Designing a minibinder against the ribosomal silencing factor RsfS

The target, RsfS from Chromobacterium violaceum: MEIQEISKLAIEALEDIKGKDIIELDTSKLTSLFQRMIVATGDSNRQVKALANSVQVKLKEAGVDIVGSEGHESGEWVLVDAGDVVVHVMLPAVRDYYDIEALWGGQKPSFAVGAAKPWSAV

The starting minibinder, of 63 residues: SNEGVALLVFLAIFFMGIREAKKGNPEEYVKSLKELASGFKSERIKRIASDPLKRLDEVIKAQ

In silico complex, binder last:
Amino acid sequence: MEIQEISKLAIEALEDIKGKDIIELDTSKLTSLFQRMIVATGDSNRQVKALANSVQVKLKEAGVDIVGSEGHESGEWVLVDAGDVVVHVMLPAVRDYYDIEALWGGQKPSFAVGAAKPWSAV
Amino acid sequence: SNEGVALLVFLAIFFMGIREAKKGNPEEYVKSLKELASGFKSERIKRIASDPLKRLDEVIKAQ
């Protein structure tokens, strides 16, 4: 399955559970360990876990191997490792702590592939 | 700057590194984390990155 198709399914799975501030980033210039990174926000620990589970289920149903998942115990931040595609799901406070948008000076980086929504909150 | 995205890449590699260290295969992840960390310029980002590096080392030593 093409990486772009994997990313599309992951984003759809996040949208299915009303994930917020979904962005997709090309990470190939930063690491060889994976090619795409998707970042999404859930409003509660329960929603963060549900978003991560939705991604795993949808990708597994499409025949994509899930290499691992981390952070499920707290639900503050969950990582889903789908090999070439990696998904971060976070609470708003976790996303704010890392200040991802402000670290970019308020502009989308040139390696952002395409987001279902602007990576900055609206 | 690219540092925010690089930090998220670093943290993803850290979680992968924890998983792989428990299987006995931490070396590529340790190398990748140190390489990314050497490029951080923000003091806040450097502080955030130092804890995962310590934690991964602890997990490796516990194996």

The site centred on a target sheet bearing nonpolar L25, M37, W77, L79 and V86, along with H88 and acidic E70 and D81. It was bordered by a target loop carrying T27 and L30 to F34, and a helix carrying Y97 and Y98. The binder's first helix lay across this surface, presenting V5, L7, L8, V9, L11, A12, I13, F15, M16 and R19. Its second helix reached the loop, and its third reached the tyrosines.

Every structure and binding outcome here was predicted by computation, and none came from an assay. Each step mutated the running best binder and was judged against it.

1. I13T with N25K was expected to leave binding about the same, and the starting design stayed. In the first helix, I13 had rested on target T31 and L33, whereas the smaller threonine kept only L33. Binder position 25, in a loop, made no lasting contact either way. A new hydrogen bond from binder S32 to target T31 may have helped offset the lost packing.

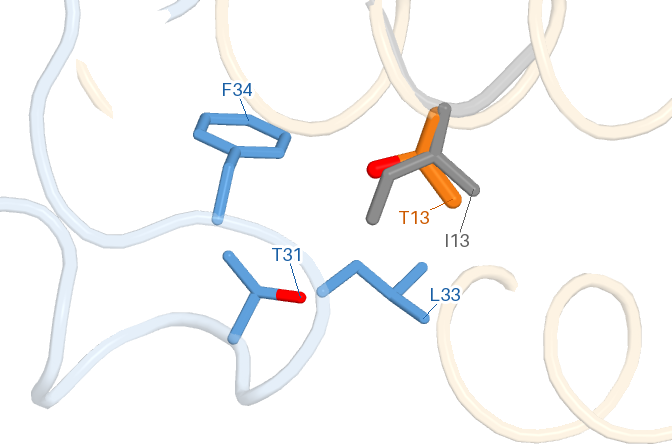
I13T is shown with the old side chain in gray, the new one in orange, and target T31, L33 and F34 in blue. In every panel, a dashed line is a polar contact in that particular model; the text counts only contacts that most of the models share.

2. A6Y with L8H was expected to hurt and was not kept. In the first helix, Y6 settled against target L30, which alanine had only grazed. L8 had lain among target M37, W77 and I100, with a backbone hydrogen bond to H88; histidine instead met target M37, V39 and M90 and hydrogen-bonded to D99. A polar ring may have suited these greasy surroundings poorly, though the tyrosine could also have been responsible.

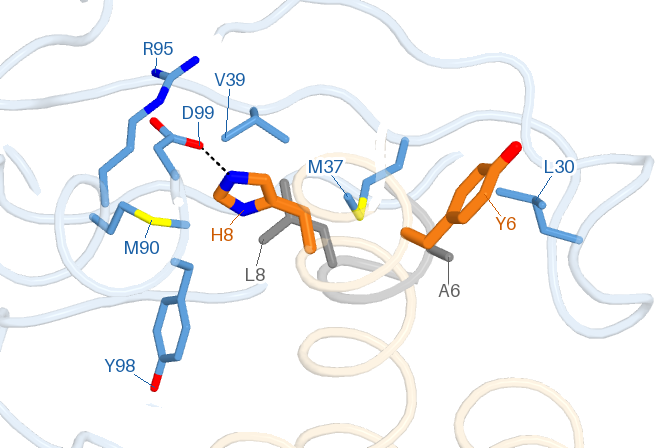
L8H and A6Y are shown with target residues including L30, M37, V39, M90 and D99.

3. The pair M16F and I45W was also expected to hurt. F16 retained methionine's contacts with target F34 and V86 and added L79 and D81. In the third helix, W45 reached target Y98 and D99, where isoleucine had had no regular partner. The added contacts did not explain the result, although covering carboxylates with aromatic rings can cost them hydration.

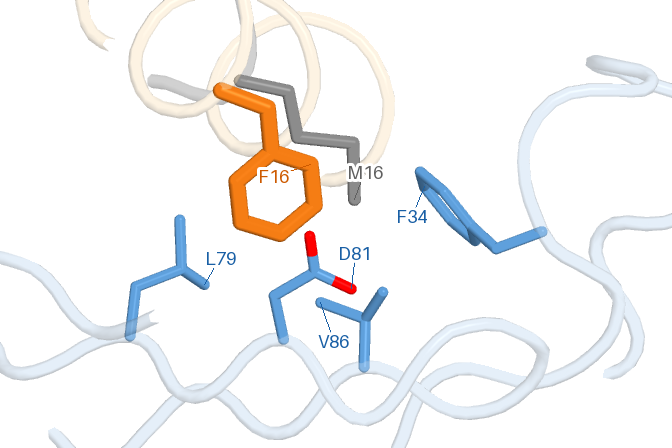
M16F is shown beside target F34, L79, D81 and V86.

4. Together, M16V and Y29I were expected to hurt greatly. V16 still touched target F34 but no longer V86, while position 29, in the second helix, stayed on target L33. Binder V9 also lost target T27, T31 and F34. Valine is shorter than methionine and less favorable in a helix, which may have loosened the fit, but its effect was not isolated.

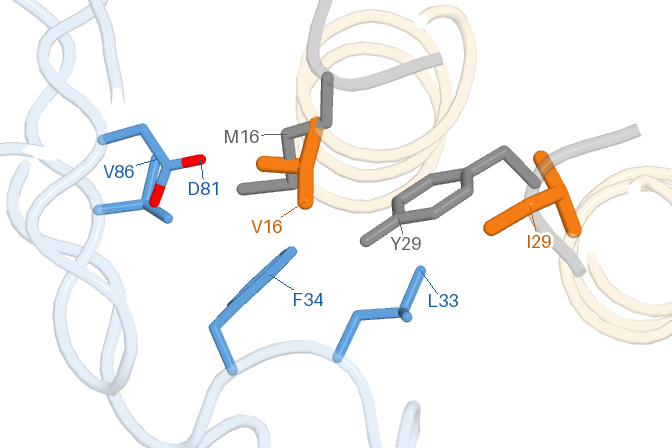
M16V and Y29I appear with target L33, F34, D81 and V86.

5. L7F with V9Q was expected to hurt, leaving the starting design in place. Position 7 lay against target Y98 before and after. V9 had nestled among target T27, L30, T31, F34 and M37; glutamine hydrogen-bonded to the backbone of L30 but gave up T27 and M37. That bond may have been a poor exchange for compact nonpolar packing.

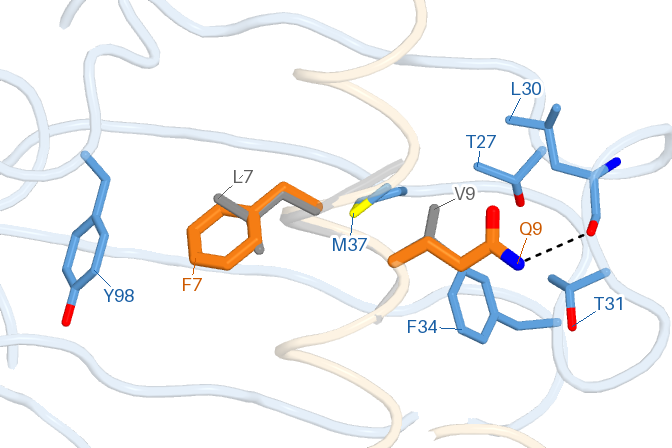
V9Q and L7F appear with target T27, L30, T31, F34, M37 and Y98.

6. V5I with R44K was expected to help, and this design became the running best. Near the start of the first helix, I5 kept target L25 but lost W104. In the third helix, K44 preserved arginine's hydrogen bond to the backbone of target Y97. Elsewhere, binder M16 gained target D81 and binder I48 gained target W119. These modest changes did not clearly explain the improvement or assign it to either mutation.

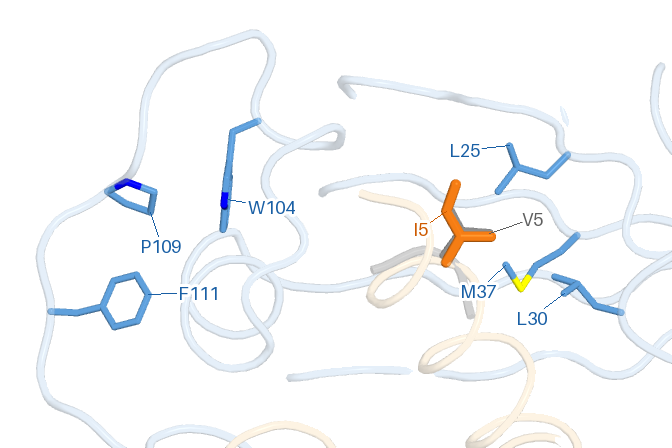
V5I is shown among target residues including L25, L30, M37 and W104.

7. F14L and M16I were expected to hurt substantially and were dropped. In the first helix, F14 had touched target W119 and V122, and leucine held only W119. I16 kept methionine's partners, target F34 and D81, yet binder L8 lost target W77, H88 and M90. As in step 4, branching close to the backbone at position 16 may have disturbed how the helix sat, though the loss of the ring at 14 could also have mattered.

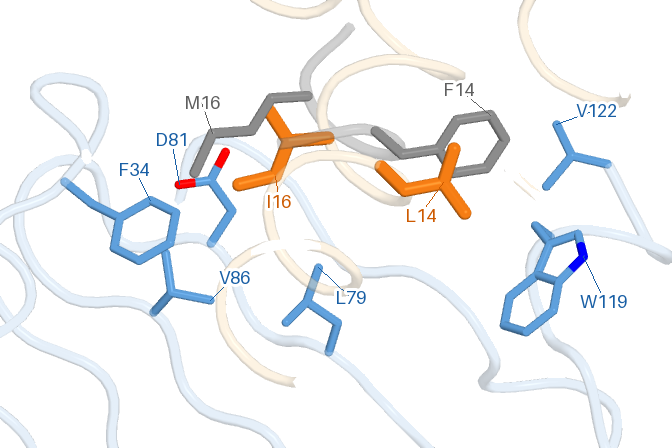
M16I and F14L are drawn with target F34, L79, D81, V86, W119 and V122.

8. Combining F15N with R19I was expected to hurt severely. F15 had spread over target E70, L79, P118, W119 and V122; the small, polar asparagine met target W77 and L79 and hydrogen-bonded to H88. R19 had formed a salt bridge with target D81, whereas uncharged isoleucine lay against target G68, S69 and E70. The binder shifted on the site, suggesting that the ring, the charge or both had helped position it.

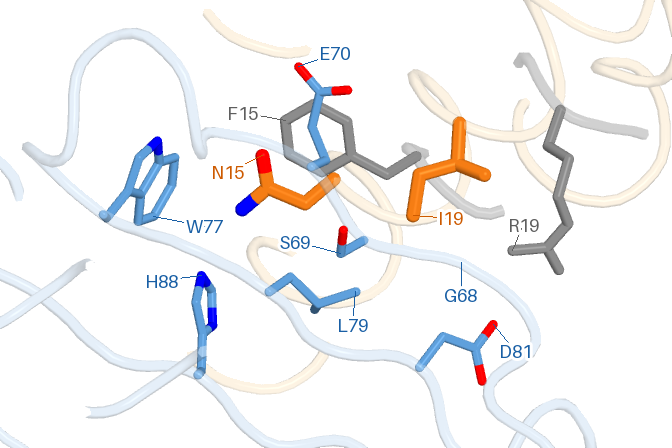
F15N and R19I are drawn with target G68, S69, E70, W77, L79, D81 and H88.

9. V9L with K44W was expected to hurt by a wide margin. L9 kept target T27, L30 and F34 but lost valine's contacts with T31 and M37. W44, like lysine, hydrogen-bonded to target Y97, and it also lay against target Y97, Y98, E101 and K108. Read with step 5, this suggested that the hollow around position 9 preferred valine's shape, although both steps carried a second mutation.

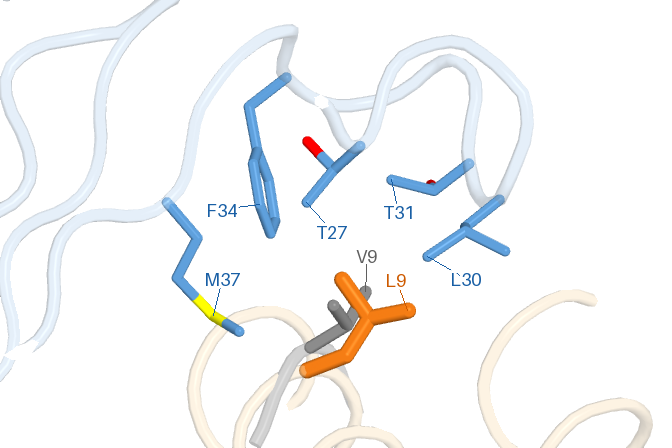
V9L is shown among target T27, L30, T31, F34 and M37.

10. L7W with L11F was expected, with some doubt, to hurt. W7 stayed on target Y98, and F11 added Y98 to leucine's contacts with target W77 and W119. Nearby, however, binder L8 lost target W77 and I100. The larger rings may have gained their room at this neighbor's expense.

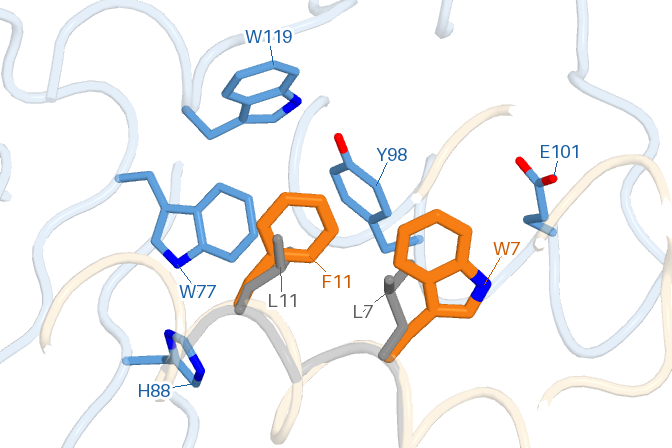
L11F and L7W appear beside target W77, H88, Y98, E101 and W119.

11. R19L and D51S were expected to hurt greatly. L19 gave up the salt bridge to target D81 and the contact with V67, lying instead on target G68, S69 and E70, and the binder shifted again. In the third helix, D51 had merely brushed target W119, and serine found no lasting partner. The resemblance to step 8 pointed to the loss of arginine as the likelier cause.

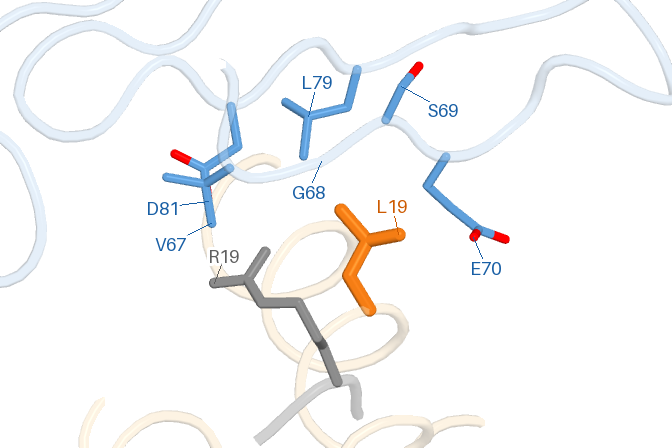
R19L appears beside target V67, G68, S69, E70, L79 and D81.

12. F14I with E28W was tentatively expected to hurt and was set aside. Like leucine in step 7, I14 held target W119 but lost V122. In the second helix, E28 had leaned on target L33, while tryptophan made no persistent contact. Binder L8 again lost target W77 and H88, hinting that F14 helped seat the first helix.

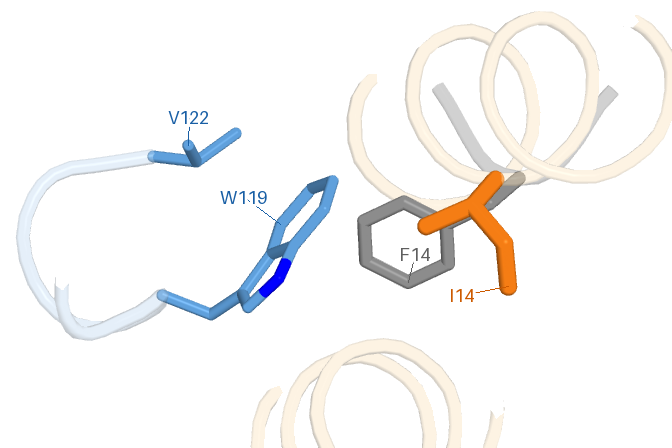
F14I is shown with target W119 and V122.

13. I13T with S32Q was expected to hurt, though not with certainty, and neither was kept. I13 had touched target T31, L33 and F34, and threonine retained only L33. In the second helix, binder S32 had scarcely reached target L33; the longer glutamine rested on it and hydrogen-bonded to target T31 and S32. Lost packing may have outweighed these bonds, although step 1 had included I13T with little net change.

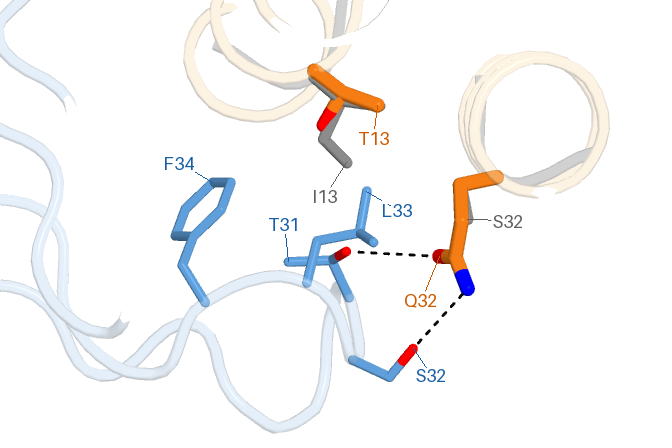
Binder mutations I13T and S32Q are shown with target T31, S32, L33 and F34.

14. I5V with S32Q was expected to help, giving a new running best that still carried K44. The restored V5 touched target L25, as isoleucine had. Q32 again replaced serine's glancing contact with packing on target L33 and hydrogen bonds to target T31 and S32, this time with binder I13 intact. An amide able to reach the loop's polar groups was a plausible source of the gain, but the reversion at position 5 may have contributed.

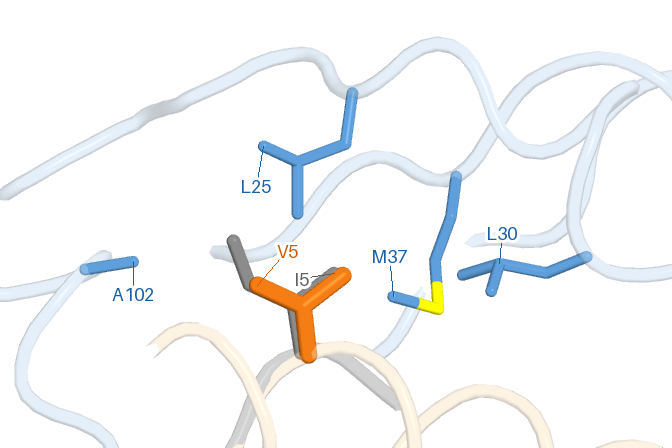
I5V is drawn with target L25, L30, M37 and A102.

15. A12Y with P52V was expected to hurt severely and was discarded. A12, midway along the first helix, had sat against target F34, and P52, in the third, against target W119. The mutant could not be placed reliably, so its contacts were unknown. Tyrosine may have been too bulky where alanine let the helix approach closely, though P52V was not tested alone.

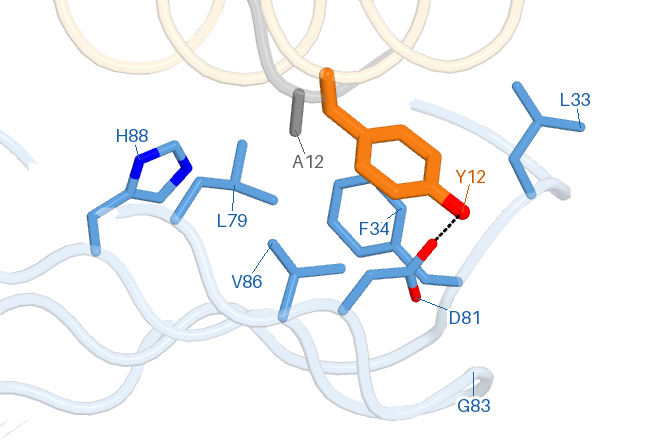
A12Y is drawn among target residues including F34, L79, D81, V86 and H88.

16. P52R and R55E were expected to help, and both were kept. R52 lay against target W119 as proline had, while E55, also in the third helix, lost arginine's hydrogen bond to the backbone of target V122. Binder F15 traded target P118 and V122 for G71 and W77, and binder I13 gained target F34. Arginine can pair favorably with an indole ring, and the first helix may have sat better, but neither explanation was established.

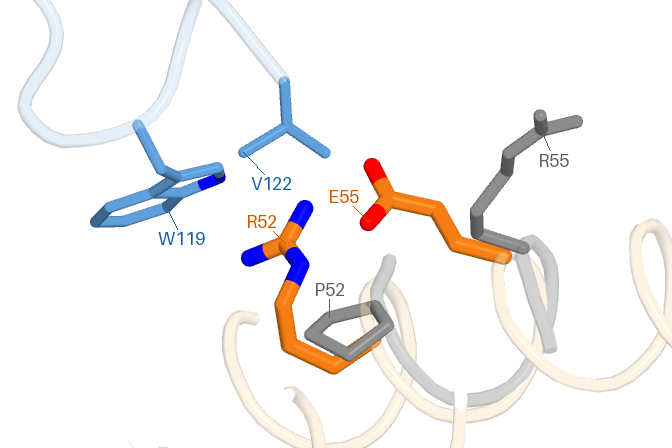
P52R and R55E are shown with target W119 and V122.

The design from step 16 was the best overall. It differed from the start by S32Q, R44K, P52R and R55E, and was predicted to bind far better, with a confidently modelled interface.

Its sequence: SNEGVALLVFLAIFFMGIREAKKGNPEEYVKQLKELASGFKSEKIKRIASDRLKELDEVIKAQ

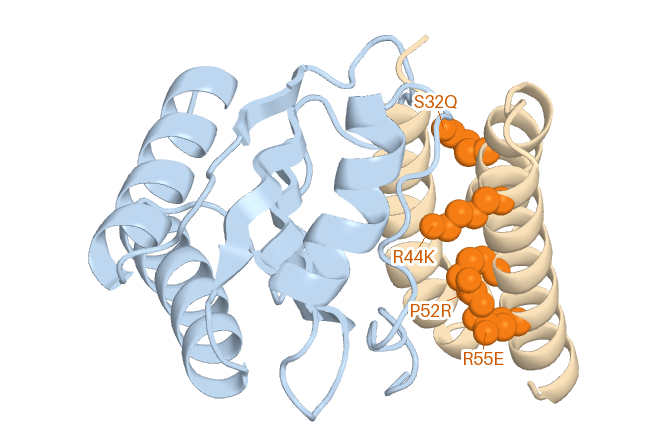
The whole final complex is shown with the target in pale blue, the binder in pale orange, and side chains that differ from the start as orange spheres.

Because mutations came in pairs, the preferences of single positions remained inferences. The predictions favored a largely nonpolar first helix as the core of the interface: L8 against target M37, compact V9 among target T27, L30, T31 and F34, and small A12 and flexible, unbranched M16 over target F34 and L79. They also favored keeping I13 on the target loop, L11 and aromatic F15 on target W77, a ring at position 14, and positively charged R19 beside target E70 and D81. Around that core, the favored design placed hydrogen-bonding Q32 at target T31 and S32, and R52 on target W119.

The predictions went against designs with polar replacements at binder positions 8, 9 or 15, leucine at 9, bulk at 12, branched or aromatic residues at 16, or no charge at 19. No design that added a large aromatic residue was favored, even where the ring reached more of the target.